User: The target is a WXG100 family type VII secretion target from Intrasporangiaceae: MLAAGDGVLQKGAAVVADYKGQLDGELAALEGRLAGLKSMWQGQGAAGFDRTFNLWKDDSKKIIAALDTFEANLRETDRTFRERDENAAQAISNKYGGM

The starting minibinder is: MSEEEKLLEKLEKALKQIKEFKEEIDELIEEAEEYEEAISKAGDNPEKKKELLKEFSKVLAKSSEKNGKFEEEIALFQ

Modelled complex:
Amino acid sequence: MLAAGDGVLQKGAAVVADYKGQLDGELAALEGRLAGLKSMWQGQGAAGFDRTFNLWKDDSKKIIAALDTFEANLRETDRTFRERDENAAQAISNKYGGM
Amino acid sequence: MSEEEKLLEKLEKALKQIKEFKEEIDELIEEAEEYEEAISKAGDNPEKKKELLKEFSKVLAKSSEKNGKFEEEIALFQ
């Protein structure tokens, strides 16, 4: 019995992709809000906020990239498991089909 | 534990972490909205606006730390 062959990994990848899409939109909208708050800042201290905002933006991009990689890994693993199942089934068919 | 079972366990843990991170982002959005409103209500009081922006900068710094931890956690599930 091959539990991953029942689409669990594909379903997991789809859930990751859905979260990634939601987060990508929310992080982009939040970036716009933070840029607005930054623009209200004048004088001393603004450089500290700018540094924190840039770090936050950089981390957000890395998070989206990490989720994209995780989704791709799940889909590739699912493909590998499916190929192993197909090869095993073909080998059995070849062995007994010549009888 | 089979390779397949280990991967499914990793997936379940990762999905839980992703959900928790999304909840933290939702909270940051709410905080940003609250500070935007408070700054608007401060009117022409530049000292109050500066105080509110400094407070929010601390909130954002905490969010940046959580982002870094989350990115590391997701990398471990690769």

Where do they meet?

Expert: The binder's two helices and tail lie along a largely hydrophobic face of the target's helices, including Tyr19, Leu23, Trp56, Ile63 and Phe70, with charged residues at its edges. Every structure and binding effect here is a computed prediction, with no laboratory measurement behind it.

User: Each step makes swaps in the parent, the best binder so far. What does Phe21His + Lys54Asn + Phe56Asn do?

Expert: By the model, it is less likely to bind. On binder helix 1, His21 hydrogen-bonds to target Tyr19 but gives up Ile63. On helix 2, Asn54 only grazes target Trp41, and Asn56 hardly reaches Leu34, Leu37 and Phe49. Polar groups probably cover these greasy surfaces poorly.

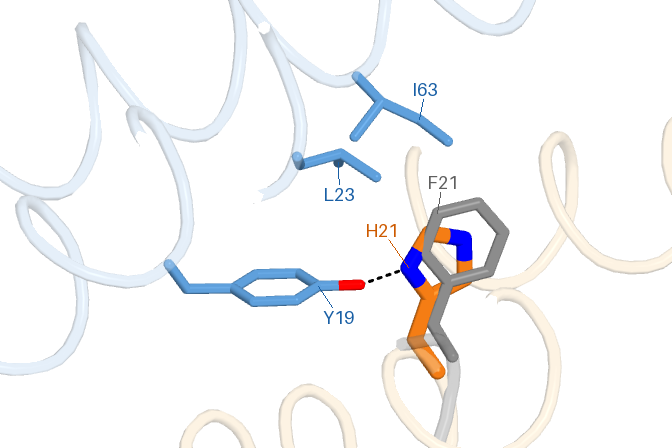
Phe21His near target Tyr19, Leu23 and Ile63, with the old side chain gray, the new one orange and target residues blue. Each close-up shows one of several predicted models, with close polar atoms joined by dashes; the text counts only contacts that most of the models share.

User: And Glu33Asp + Glu36Lys, on helix 1?

Expert: The predicted chance of binding is about the same, so the parent stays. Binder Asp33 preserves the salt bridge to target Arg33. Lys36 loses its own but lies against target Leu37 and Met40, which may compensate.

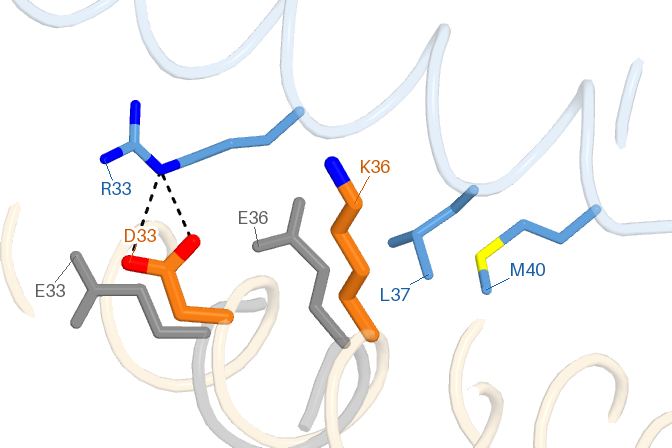
Glu36Lys and Glu33Asp with target Arg33, Leu37 and Met40.

User: What about Glu4Asp + Glu36Lys + Lys54Tyr?

Expert: The model finds this far less likely to bind. Binder Asp4, early in helix 1, loses the hydrogen bond to target Ala4's backbone. Tyr54 leaves target Trp41, and Lys36 again forfeits Arg33. Since Glu36Lys was tolerated before, the other swaps are likelier culprits.

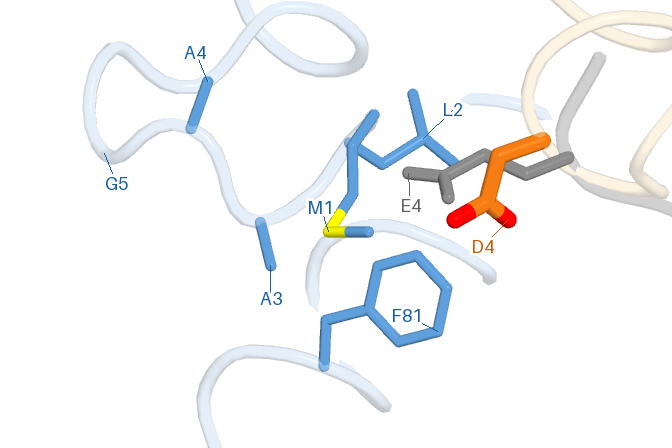
Glu4Asp beside target Ala4 and Phe81.

User: How does Leu7Ala + Glu36Lys + Ser64Lys fare?

Expert: It is about as likely to bind, by the model, and is not kept. Binder Ala7 retains target Leu9 and trades Thr77 for Phe81, while Lys36 exchanges Arg33 for Met40. On helix 2, Lys64 replaces a hydrogen bond to target Asp59 with a salt bridge and reaches Leu55 and Trp56.

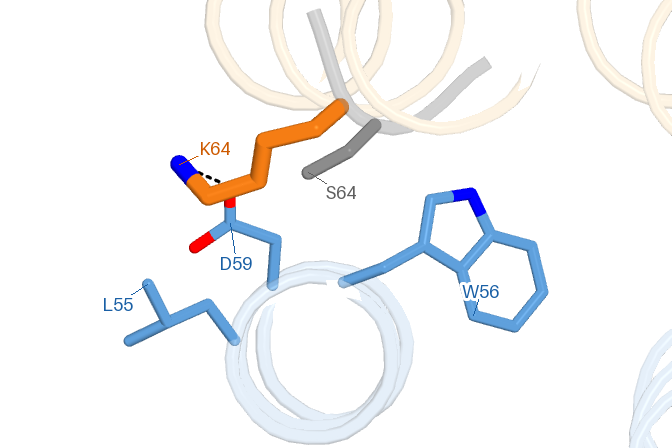
Ser64Lys with target Leu55, Trp56 and Asp59.

User: What happens with Glu4Arg + Leu7Val?

Expert: This is more likely to bind, by the model, and becomes the parent. Binder Arg4 leaves target Ala4 to rest against Phe81 and form a salt bridge with Asp85, a suitable job for a long, positive side chain. Val7 keeps target Leu9 and Thr77 and adds Phe81. Neither swap can be credited alone.

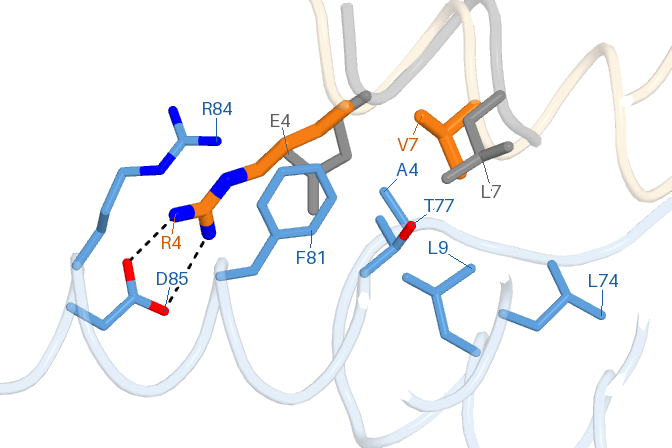
Glu4Arg and Leu7Val near target Leu9, Thr77, Phe81 and Asp85.

User: And Lys22Phe + Phe70Met?

Expert: Binding becomes far less likely in the model. On helix 1, binder Phe22 cannot make lysine's salt bridge to target Glu26, and also loses Tyr19. In the tail, Met70 finds no stable partner where phenylalanine covered target Ile63 and Leu67. Either loss could matter.

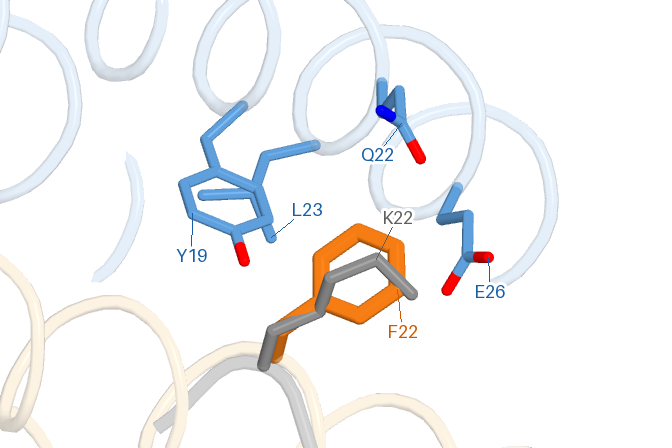
Lys22Phe among target Tyr19, Gln22, Leu23 and Glu26.

User: What about Phe21Glu + Ile25Leu + Ile74Val?

Expert: The model rates it far less likely to bind. Binder Glu21 loses target Leu23 and only brushes Ile63, while nearby Leu25 keeps Leu27 but also drops Leu23. In the tail, Val74 holds target Ala66 and adds Phe70. A charge in place of the ring plausibly suits this hydrophobic patch badly.

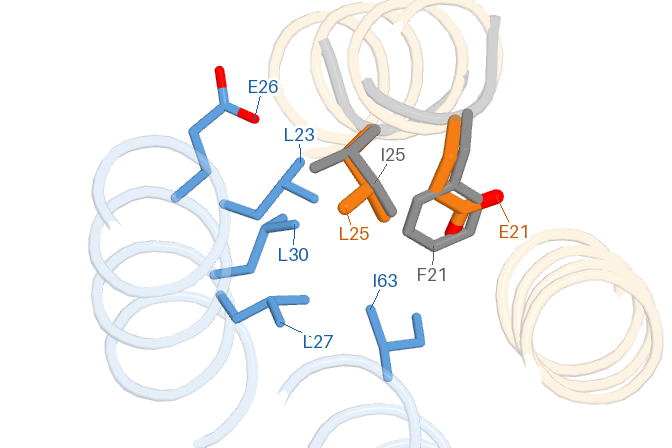
Ile25Leu and Phe21Glu with target Leu23, Leu27 and Ile63.

User: Does Leu53Ala + Gln78Asn change anything?

Expert: Its modelled likelihood of binding hardly moves. On helix 2, binder Ala53 still touches target Trp41 despite its small size. At the tail's tip, Asn78 retains glutamine's hydrogen bond to target Asn73 and adds contact with Thr69 and Phe70. The parent stays.

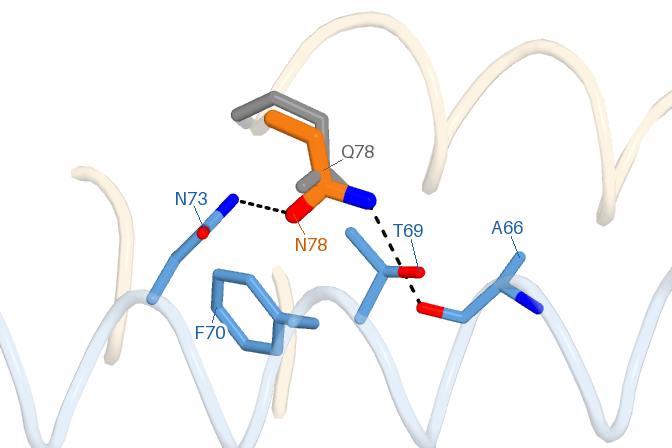
Gln78Asn near target Thr69, Phe70 and Asn73.

User: And Ser64Lys + Phe77Asn + Gln78Asn?

Expert: The model sees it as no more or less likely to bind. Binder Lys64 again pairs with target Asp59. Asn77 largely surrenders target Phe70, while Asn78 hydrogen-bonds to that residue's backbone instead of to Asn73. Gains and losses may cancel, and nothing carries forward.

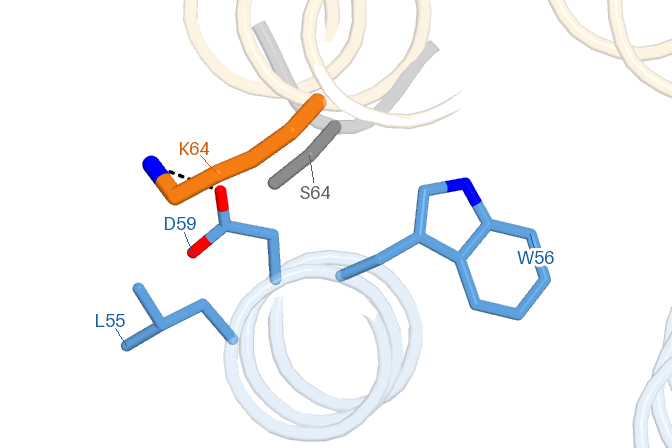
Ser64Lys beside target Leu55, Trp56 and Asp59.

User: What does Ile25Met + Glu71Ser do?

Expert: The predicted odds of binding stay level, leaving the parent in place. Binder Met25 keeps target Leu23 and Leu27 and adds Glu26, so a flexible hydrophobic chain seems acceptable there. In the tail, Ser71 touches target Ile63 where glutamate touched Lys62.

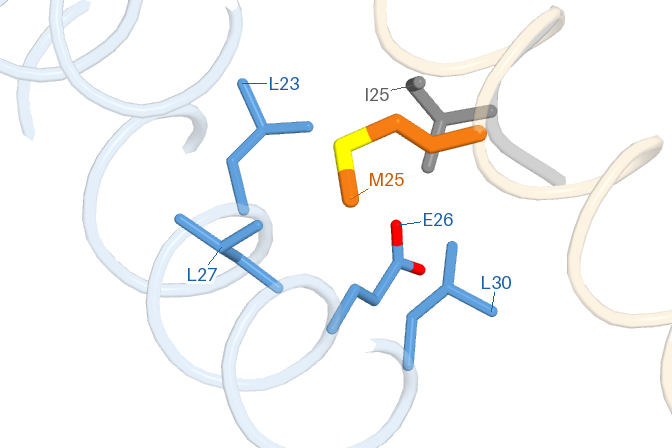
Ile25Met with target Leu23, Glu26 and Leu27.

User: How about Glu36Ile + Leu53Asn + Glu71Asp?

Expert: By the model, it is roughly as likely to bind and does not replace the parent. Binder Ile36 stays against target Arg33 and Leu37 without the salt bridge, which looks dispensable. Asn53 still meets target Trp41, and Asp71 only skims Lys62.

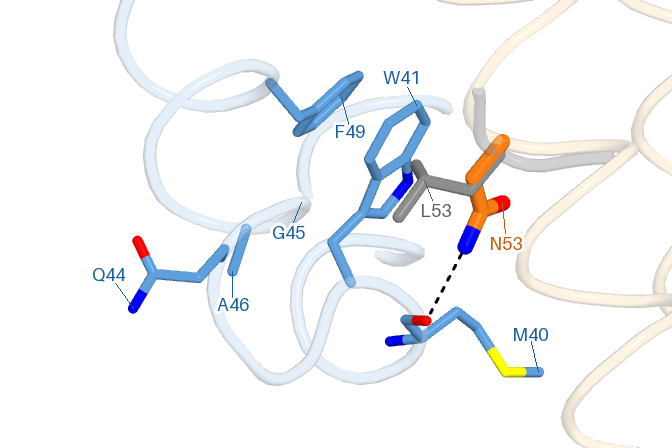
Leu53Asn near target Met40, Trp41 and Phe49.

User: And Ile18Tyr + Ile39Leu, on helix 1?

Expert: That pair is far less likely to bind, the model says. Binder Tyr18 keeps target Tyr19, Leu67 and Phe70, and Leu39 keeps Met40, so their own contacts don't explain it. Binder Lys19 and Lys22 do lose target Tyr19, and Ile25 loses Leu23, perhaps because the bulky ring displaces the helix.

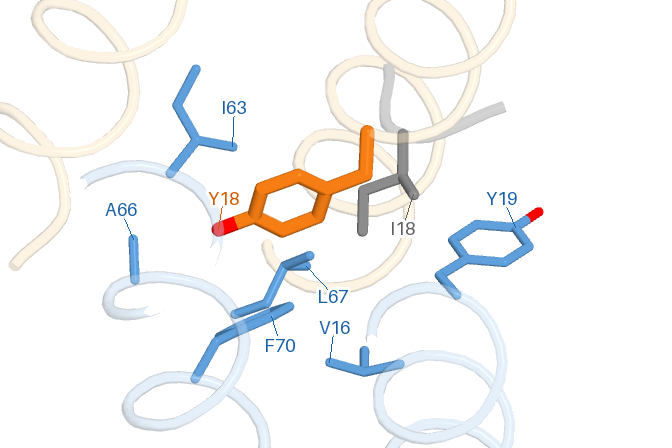
Ile18Tyr among target Tyr19, Leu67 and Phe70.

User: What comes of Val7Glu + Leu53Tyr?

Expert: The model gives it much the same chance of binding, so the parent stands. Binder Glu7 keeps target Thr77 and Phe81 but releases Leu9, which binder Leu11 picks up. Tyr53 meets target Trp41 as leucine does. Both positions appear permissive.

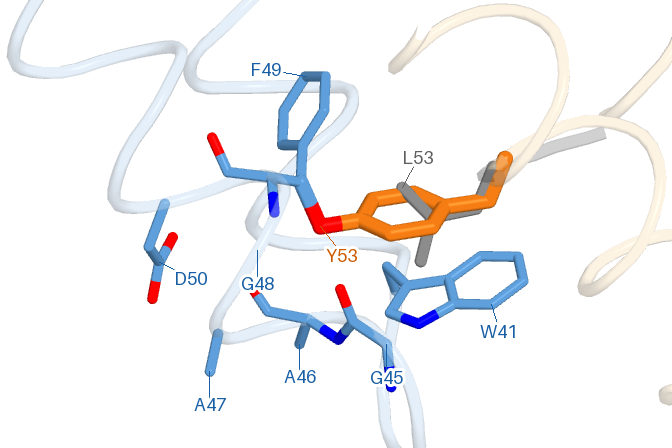
Leu53Tyr near target Trp41 and Phe49.

User: And Lys50Met + Ser57Met, on helix 2?

Expert: Binding is about equally likely in the model, and neither swap is kept. Binder Met50, like lysine, scarcely reaches target Gln44. Met57 lies against target Gly48 and Phe49, where serine made only glancing contact, but that brings no evident benefit.

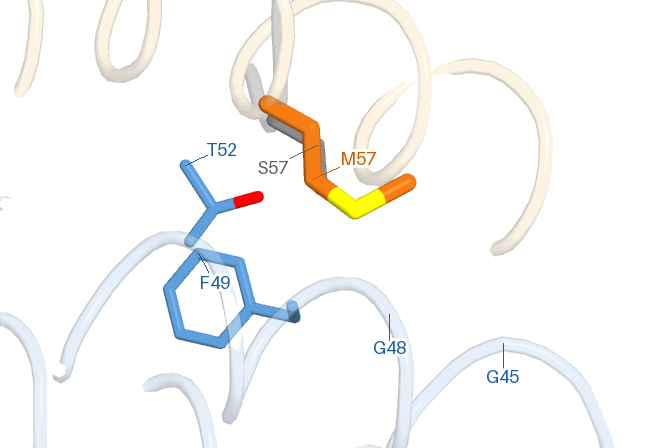
Ser57Met with target Gly48, Phe49 and Thr52.

User: What about Asp26Trp + Leu53Phe?

Expert: The model judges it less likely to bind. On helix 1, binder Trp26 replaces a like-charge pairing with a hydrogen bond to target Glu26, and Phe53 adds Leu37 and Met40 to Trp41. Those gains don't explain the decline. Losses elsewhere might: binder Ile18 leaves target Phe70, and Ile25 leaves Leu23, though the first also happens in tolerated steps.

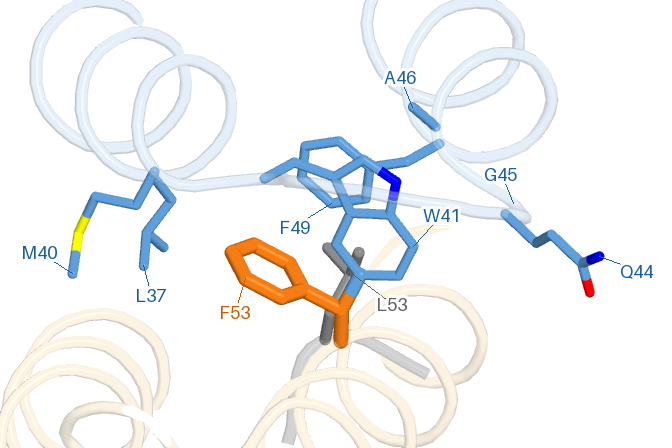
Leu53Phe beside target Leu37, Met40 and Trp41.

User: And Leu11Ile + Leu28Val + Glu33Asp, on helix 1?

Expert: Its chance of binding falls sharply in the model. Binder Ile11 keeps target Leu74 and gains Leu9, but loses Leu2, Gly12 and Phe70. Val28 holds target Leu30 but no longer reaches Trp56. Asp33 keeps its salt bridge and was tolerated earlier, suggesting that the beta-branched replacements fit worse than the leucines.

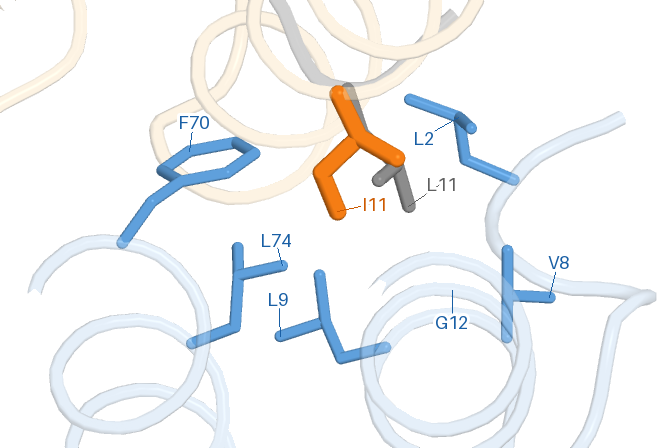
Leu11Ile among target Leu9, Gly12, Phe70 and Leu74.

User: What does Ala14Gly + Lys50Ala + Glu72Leu do?

Expert: By the model it is more likely to bind, and it becomes the parent. In the tail, binder Leu72 settles against target Ala66, Leu67 and Phe70, where glutamate had no lasting contact. On helix 1, Gly14 mostly lets go of target Phe70, and on helix 2, Ala50 loses a faint touch on Gln44. The new hydrophobic contact is a plausible cause, though no step isolates it.

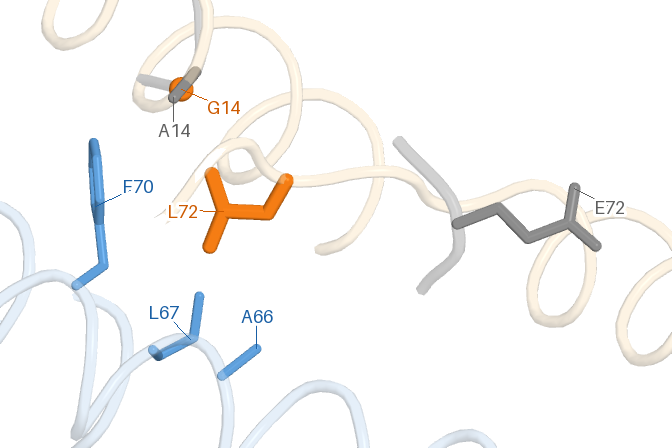
Glu72Leu and Ala14Gly near target Ala66, Leu67 and Phe70, with the old binder laid onto the new pose.

User: Which design is best overall?

Expert: The one carrying Glu4Arg + Leu7Val + Ala14Gly + Lys50Ala + Glu72Leu. The model is confident in its interface and finds it more likely to bind than the start.

Its sequence is: MSEREKVLEKLEKGLKQIKEFKEEIDELIEEAEEYEEAISKAGDNPEKKAELLKEFSKVLAKSSEKNGKFELEIALFQ

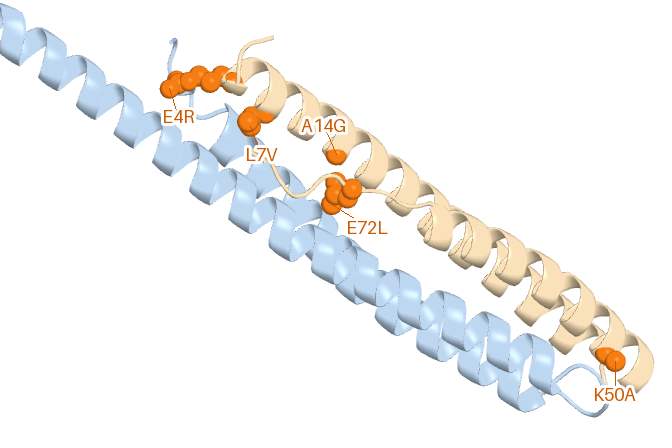
The final complex, with the target pale blue, the binder pale orange and side chains that differ from the start as orange spheres.

User: So what does this target want from a binder?

Expert: The predictions favor continuous hydrophobic cover, though grouped swaps leave each position's role an inference. On binder helix 1, that means Leu11 against target Phe70 and Leu74, Ile18 against Tyr19 and Leu67, Phe21 and Ile25 against Leu23, and Leu28 against Trp56. On helix 2, Phe56 covers target Leu34, Leu37 and Phe49. In the tail, binder Phe70 meets target Ile63, and Leu72 meets Ala66, Leu67 and Phe70.

At the edges, they favor positive side chains at binder positions 4 and 22, facing target Asp85 and Glu26, and accept either acid at 33, facing Arg33. Binder positions 7, 36, 53, 64 and 71 tolerate variety. They disfavor designs with polar replacements for binder Phe21 or Phe56, beta-branched ones for Leu11 or Leu28, or bulky rings at 18, 22 or 26.